Q: The target is the bacterial putative metal-dependent hydrolase DDY49_02375.

Target sequence: MEDLRYPIGQFVLPEEISQDTIEQWINELEGIPQELQDAIVGLNDEQLDTSYRPDGWTLRQVVHHLADGNINAYIRFKLALTEDEPIIVPFNEERWADLSDSVELRPEVSVSLLRVLHKRWVKTLRGLNQEDFQRSFIHPEGGKTELRKALGFFVWHGKHHIAHITSFRNRKGI

Starting binder: SLEEEKKEVIAEGSEALKANGVNFGFLEYISEHYDTPAEKLLQSALRAFGRAVMAGDLDEARRVIADYLREIQ

A model of the two together, with the target as the first chain:
């Protein structure tokens, strides 16, 4: 039975995070905006405004959520790099996804935002040493995490939501 | 300082959840889809906890976790 919530499975943190693993994750993160563009090519408004699973977000909301999430992630990385284990500000994903830009705006706007955001994010990441990747931020709801673990998660998170879109398209033959 | 007290309360909350069999951590938190009533109860508790911490209401933050743990008994 296909798992509509986790089409590529839940995130699994590898036991060891080598320098090669970090480099691969950075390369994957760099590719996310184009993968998202490819996932939505050819979808019309009716298709975009269909939920990817029962009671789930529409495909449009999923695209804008990726932008919201990665904006917040980018800020959290820079806070962790410039402050000592900072407590970051959480955001309510569901309420953000219900705002008019998330509900109505063309998804390509968020793809464009992600392209330039990821250029800056990837540039920052490629300038870091191993000590930098062991720095942490603290989420008041989720707890402390190291940047190297957060990097792996955000790569998965991008692919996870892209898979929500591509899996939906495959199921519907579109 | 208040900032350090917030960090301590966040760590306490995480340990209390773990000690009671609630898988809790940043990676689990951000990757979960909160669909079932039990999942929504956890999400609601975590959000109330986070709001209390950010507001500096640390007694309320502790109370939120204690109340959640009592509810799921």
């Amino acid at each position: 039975m296909e798992d509509l919530r986790y089409p590529i499975g839940q995130f699994v943190l590898p036991e060891e995070i080598s320098q090669d693993t970090i480099e691969q994750w950075i390369n994957e993160l760099e590719g996310i905006p184009q993968e998202l563009q490819d996932a939505i090519v050819g979808l019309n408004d009716e298709q975009l405004d269909t939920s990817y699973r029962p009671d789930g977000w529409t495909l449009r909301q999923v695209v804008h959520h990726l932008a919201d999430g990665n904006i917040n992630a980018y800020i959290r990385f820079k806070l962790a790099l410039t402050e000592d284990e900072p407590i970051i500000v959480p955001f309510n994903e569901e309420r953000w996804a219900d705002l008019s830009d998330s509900v109505e705006l063309r998804p390509e706007v968020s793809v464009s935002l992600l392209r330039v955001l990821h250029k800056r994010w990837v540039k920052t990441l490629r300038g870091l040493n191993q000590e930098d990747f062991q720095r942490s931020f603290i989420h008041p709801e989720g707890g402390k995490t190291e940047l190297r673990k957060a990097l792996g998660f955000f790569v998965w998170h991008g692919k996870h939501h892209i898979a929500h879109i591509t899996s939906f398209r495959n199921r519907k033959g579109i | 300082s208040l900032e350090e007290e917030k960090k301590e309360v966040i760590a306490e909350g995480s340990e209390a959840l773990k000690a009671n069999g609630v898988n809790f951590g940043f990676l689990e938190y951000i990757s979960e889809h909160y669909d079932t009533p039990a999942e929504k109860l956890l999400q609601s508790a975590l959000r109330a906890f986070g709001r209390a911490v950010m507001a500096g209401d640390l007694d309320e933050a502790r109370r939120v976790i204690a109340d959640y743990l009592r509810e799921i008994q």

A: All structures and binding effects here are model predictions, not experimental findings.

Q: Trial 1 is E32->L/E39->W. Binder E32 grazes target Y6 and Q10, and binder E39 forms a salt bridge with target R5. Is this bad news for binding?

A: No, the prediction is about neutral. L32 rests against target Q10, while W39 finds no lasting partner. Either the salt bridge matters little or the new packing offsets its loss. The starting design remains the template, the best so far, on which each trial builds.

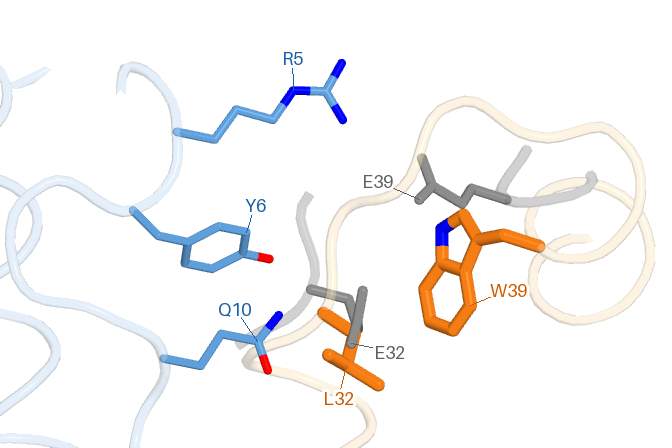
E32->L/E39->W near target R5, Y6 and Q10, with old side chains gray, new ones orange and target residues blue. Dashes in these pictures mark polar contacts in a single prediction; the discussion ignores those that don't recur across predictions.

Q: Trial 2 is K7->D/Y29->N. Binder K7 hydrogen-bonds to the backbone of target D84 and E85 and lies against I87 and I138. Binder Y29 contacts target H139, E141 and G142. Tell me if the swaps compromise binding.

A: Yes, predicted binding is severely compromised. D7 puts a negative charge beside target E85, and N29 keeps no stable contact. Repulsion and lost aromatic packing could both contribute.

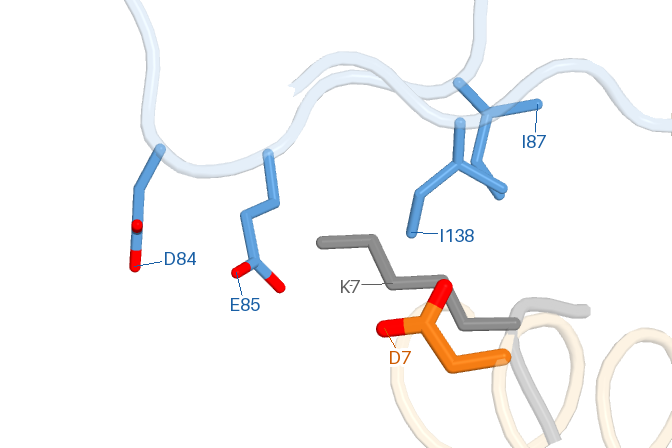
K7->D beside target D84, E85, I87 and I138.

Q: Trial 3, R47->N, replaces the binder arginine that pairs with target E94. Characterise the binding outcome.

A: Essentially unchanged binding is predicted, and the template stays. N47 loses the salt bridge and only brushes target E141, which suggests that this charge pair is dispensable.

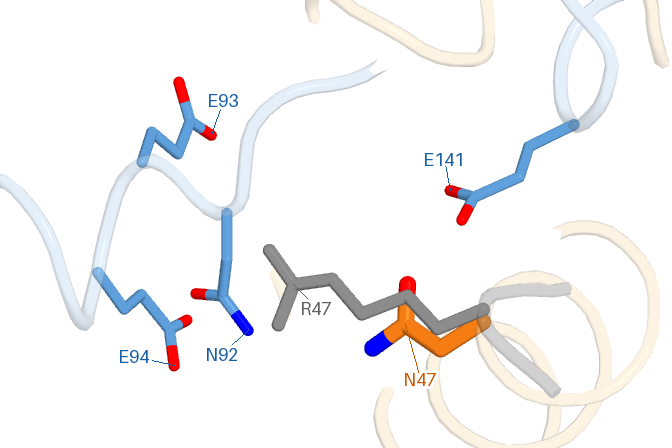
R47->N near target N92, E93, E94 and E141.

Q: Trial 4 is E3->L/R47->W. Binder E3 leans on target I87, and R47 has its bridge to target E94. Is that bad news?

A: Yes, modelled binding suffers. L3 still meets target I87 and W47 reaches target F91 and N92, but binder Y29 loses its packing on target H139, E141 and G142. The bulky tryptophan may nudge the binder off that loop, though neither swap is tested alone.

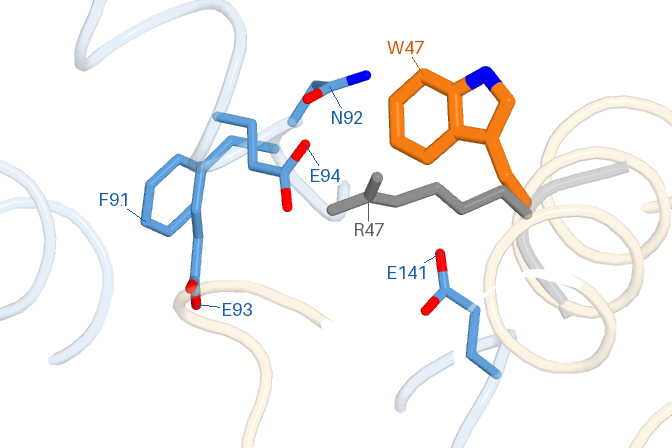
R47->W near target F91, N92, E93 and E94.

Q: In trial 5, I10->N changes a binder residue nestled against target I87, I138 and P140. Does it compromise binding?

A: Yes, heavily, in the prediction. The binder cannot be placed reliably, so its new contacts are unknown. A polar amide is probably a poor substitute for isoleucine among three nonpolar side chains.

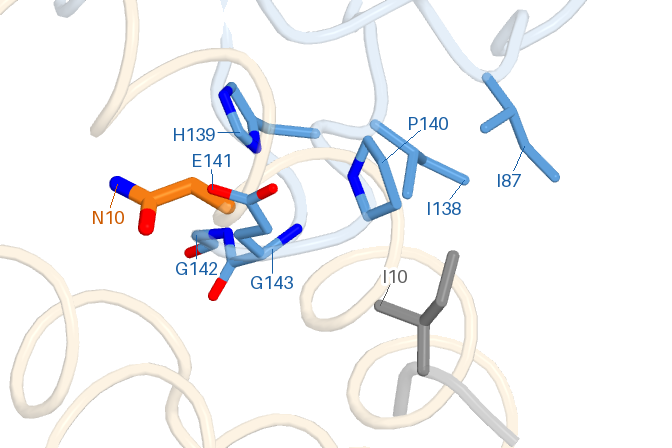
I10->N laid onto the template's pose, near target I87, I138 and P140.

Q: Trial 6 is F49->L, where the binder's ring sits against target P140. How would you characterise the outcome?

A: Greatly impaired binding is predicted, with no dependable pose. Leucine is also hydrophobic, so shape may be what counts: a flat aromatic face stacks well on proline.

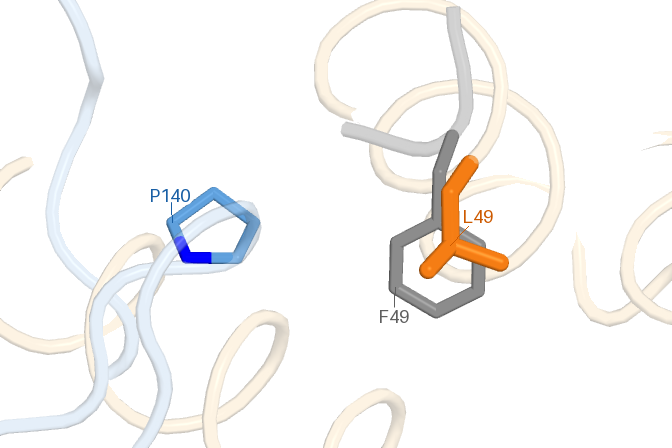
F49->L laid onto the template's pose, beside target P140.

Q: Trial 7 is F24->L/F49->I. Binder F24 covers target E141 and G142, next to where F49 meets target P140. Bad news for binding?

A: Yes, computed binding suffers badly, and the placement is again uncertain. This fits a need for the ring at binder position 49, but leaves the effect of F24->L unresolved.

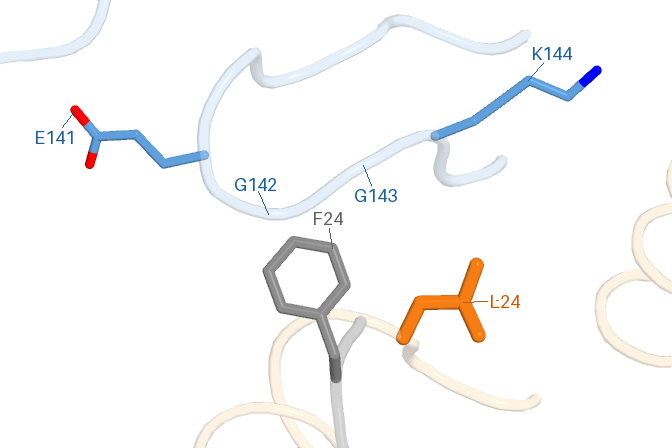
F24->L laid onto the template's pose, near target E141, G142, G143 and K144.

Q: Trial 8 is F26->R/E39->Y. Binder F26 sits among target F137, H139, T145 and F154, while binder E39 pairs with target R5. Tell me if binding is compromised.

A: Yes, a large loss is predicted. R26 hydrogen-bonds to target H139 but gives up both phenylalanines, and Y39 has no consistent partner. Since position 39 loses its bridge in trial 1 without a net penalty, the likelier cause is a charge replacing a ring in an aromatic patch.

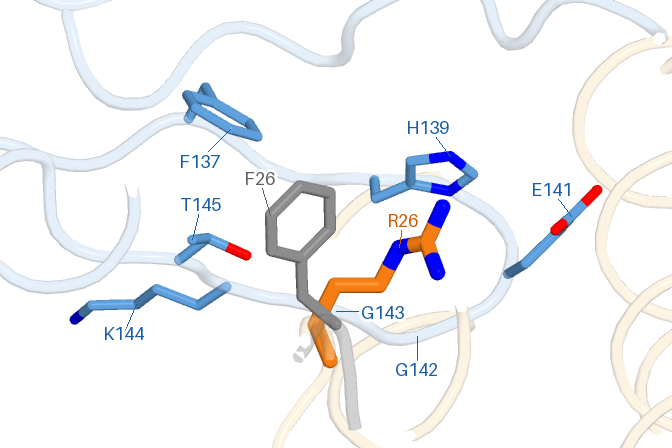
F26->R near target F137, H139, G142 and T145.

Q: Trial 9, R47->T, returns to the binder's partner for target E94. What is the binding outcome?

A: Impaired binding, by prediction. T47 hardly reaches target E141, and binder H33 loses hydrogen bonds to target R5 and H160. Asparagine also drops the salt bridge without a penalty, so threonine's branched shape may instead be disturbing the helix or its seating.

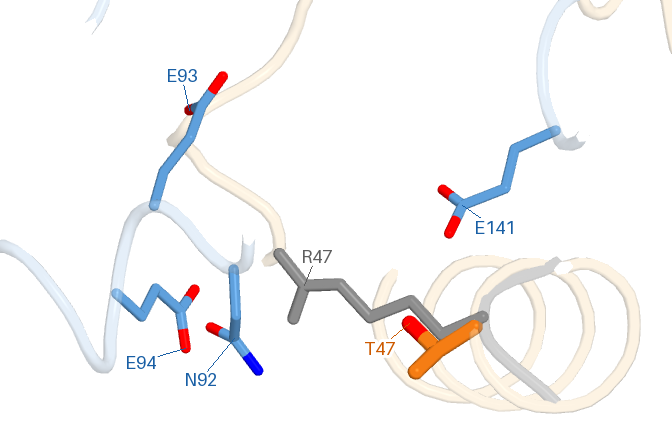
R47->T near target N92, E93, E94 and E141.

Q: Trial 10 is F24->Y/Q43->R. Binder F24 lies over target E141 and G142, and binder Q43 hydrogen-bonds to target E94. Is this pair bad news?

A: No, it is roughly neutral in the model, so the template stands. Y24 keeps the ring's packing, extends it to target G143 and hydrogen-bonds to the backbone of target E141. R43 only skims target E94. Gains and losses may cancel.

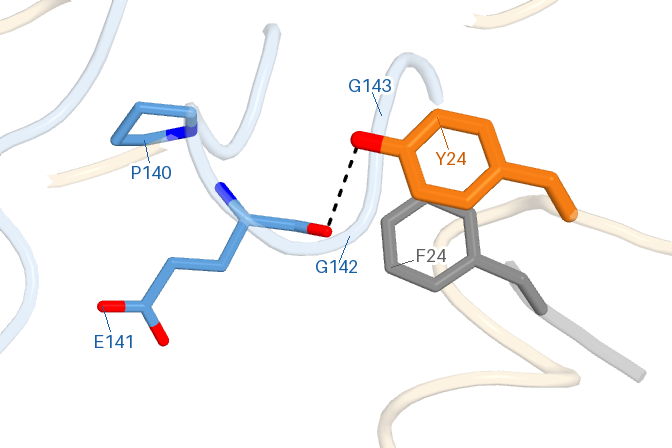
F24->Y beside target P140, E141, G142 and G143.

Q: Trial 11 is V53->L, at a binder position just within reach of target P140. Does that compromise binding?

A: Yes, binding is expected to weaken. L53 actually makes fuller contact with target P140, so the contacts do not explain the loss.

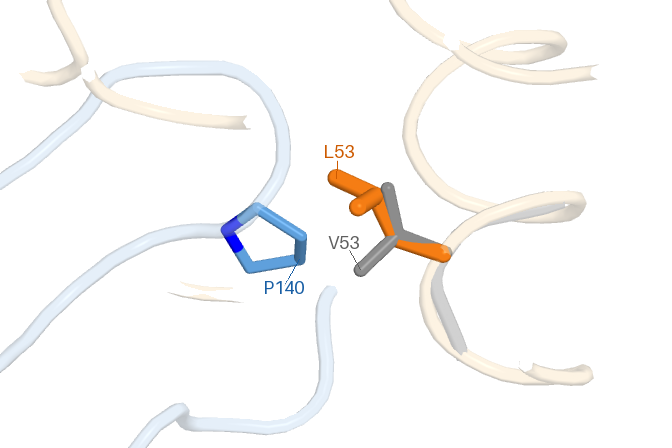
V53->L beside target P140.

Q: Trial 12 is M54->S. Binder M54 rests on target V89 and P140. Characterise the result.

A: Sharply impaired binding is predicted. S54 makes only glancing contact with target P90 and P140. Serine is probably too small and polar to cover this nonpolar surface.

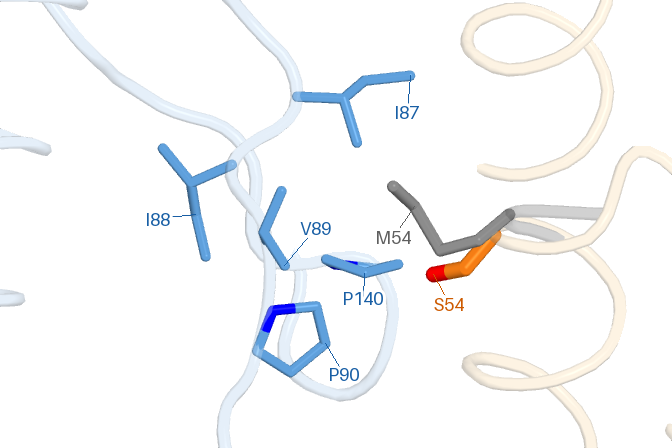
M54->S near target I87, V89, P90 and P140.

Q: Trial 13 is K7->E/G50->Y. Binder K7 holds the target backbone at D84 and E85, and binder G50 lightly meets target P140 and E141. Is it bad news for binding?

A: Yes, predicted binding drops steeply, and no trustworthy pose emerges. Glutamate cannot donate lysine's hydrogen bonds, and tyrosine may not fit where glycine sits. Either could be responsible.

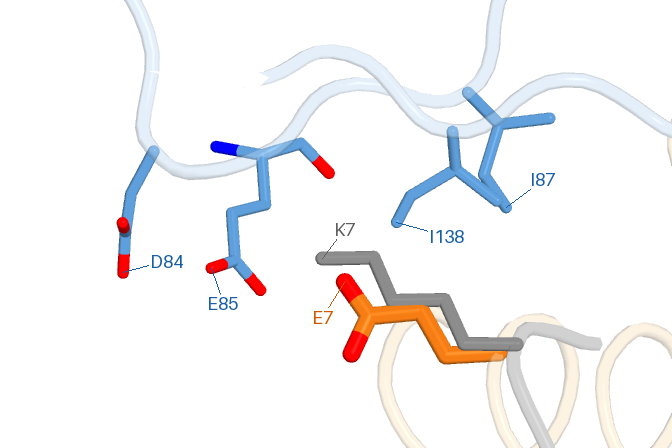
K7->E near target D84, E85, I87 and I138.

Q: Trial 14 is S14->V. Binder S14 has no regular contact with the target. Tell me if this compromises binding.

A: It doesn't; it strengthens predicted binding, and this becomes the template. V14 settles against target G142, and the pose shifts. Binder E28 gains a salt bridge to target R76, and binder M54 reaches target I87. Binder F26 picks up target F153 while losing target H139 and its backbone hydrogen bond to G142. A small nonpolar group plausibly suits the exposed glycine, though the rearrangement may matter as much.

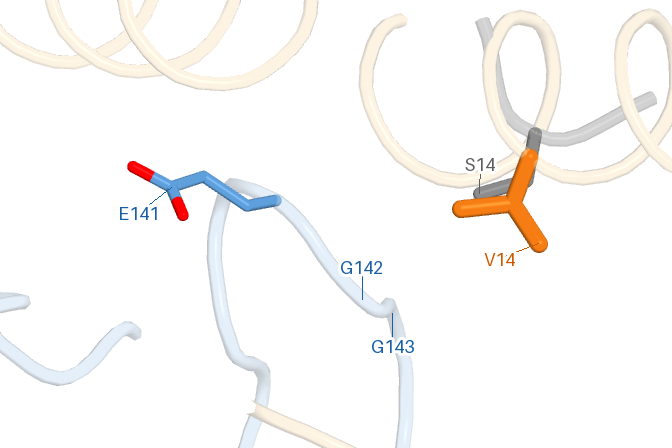
S14->V beside target E141, G142 and G143.

Q: Trial 15 is L27->P/Y29->Q. In the new template, binder L27 contacts target F137, H139, F153 and F154, and binder Y29 touches target F153. What is the outcome?

A: Improved binding is predicted, and both swaps join V14 in the template. P27 lies against target H139, E141 and G142. Q29 hydrogen-bonds to the backbone of target F11 and contacts target F153 and W156, while binder E32 gains a hydrogen bond to target H65. Proline may steady the start of the second helix, and glutamine can both pack and hydrogen-bond, but their contributions cannot be separated.

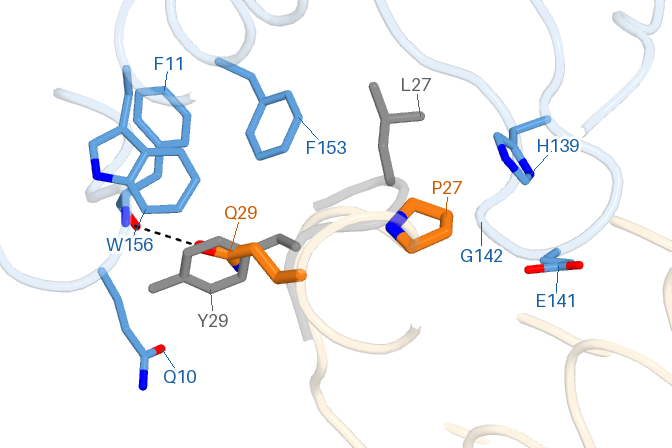
L27->P/Y29->Q among target F11, H139, E141, G142, F153 and W156.

Q: Trial 16 is K7->E/M54->V. Binder K7 still bonds to the backbone of target D84 and E85, and binder M54 now spans target I87, V89 and P140. Is this bad news?

A: Yes, modelled binding suffers greatly. E7 keeps its packing on target I87 and I138 but loses the hydrogen bonds and brings a like charge near target E85. V54 scarcely reaches target V89, P90 and P140. Repulsion and shortened reach may both hurt.

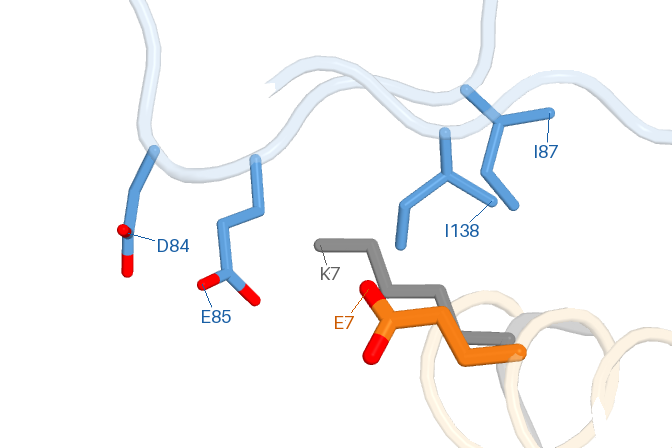
K7->E beside target D84, E85, I87 and I138.

Q: Trial 17 is Y34->A/M54->L. Binder Y34 touches and hydrogen-bonds to target E94, and binder M54 covers target I87, V89 and P140. Do these swaps compromise binding?

A: They don't; binding is predicted to strengthen, and both are kept. A34 has no persistent target contact, while L54 retains target V89 and P140. Leucine seems to supply the nonpolar reach that serine and valine lack. Still, contacts are lost, including binder Q29's bond to target F11, so they do not explain the gain, and neither swap can claim it alone.

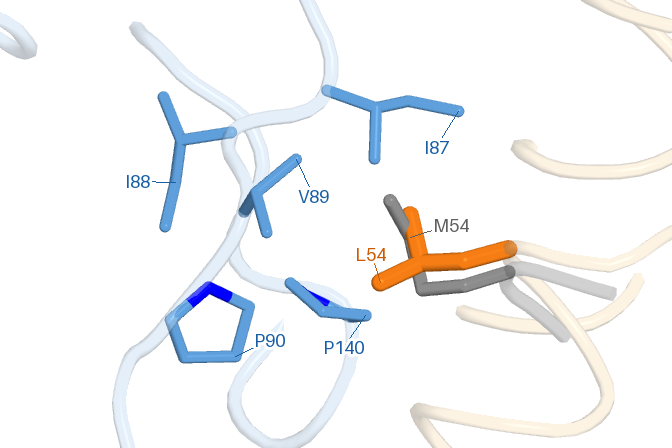
M54->L near target I87, V89, P90 and P140.

Q: Which design comes out best overall?

A: The one carrying S14->V/L27->P/Y29->Q/Y34->A/M54->L. It is predicted to bind far better than the start, with a confidently modelled interface.

Final binder: SLEEEKKEVIAEGVEALKANGVNFGFPEQISEHADTPAEKLLQSALRAFGRAVLAGDLDEARRVIADYLREIQ

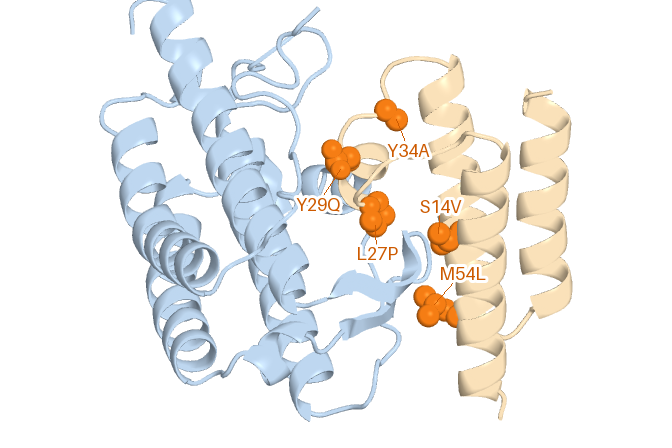
The whole final complex, with the target pale blue, the binder pale orange and side chains that differ from the start as orange spheres.

Q: What does this target want from a binder?

A: The predictions favor nonpolar cover over target I87, V89, I138 and P140, supplied by isoleucine at binder position 10 and leucine or methionine at 54. They favor keeping binder K7, whose chain packs while its tip bonds to the backbone of the target's acidic D84 and E85. Aromatic rings look preferable at binder positions 26 and 49, although F49's contact with target P140 is no longer evident in the final pose.

Valine at binder position 14, against target G142, is the one predicted gain traced to a single swap. Binder P27 with Q29, and A34 with L54, are favored as pairs. The final model also has binder E28 pairing with target R76 and binder E32 bonding to target H65, H157 and H161, though no trial isolates those contacts. The salt bridges from binder positions 39 and 47 appear less essential.

On the binder, the predictions argue against polar residues at 10 or 54, leucine at 49 or 53, and threonine at 47. With less certainty, because those swaps come in pairs, they also disfavor an acid at 7, arginine at 26 and valine at 54.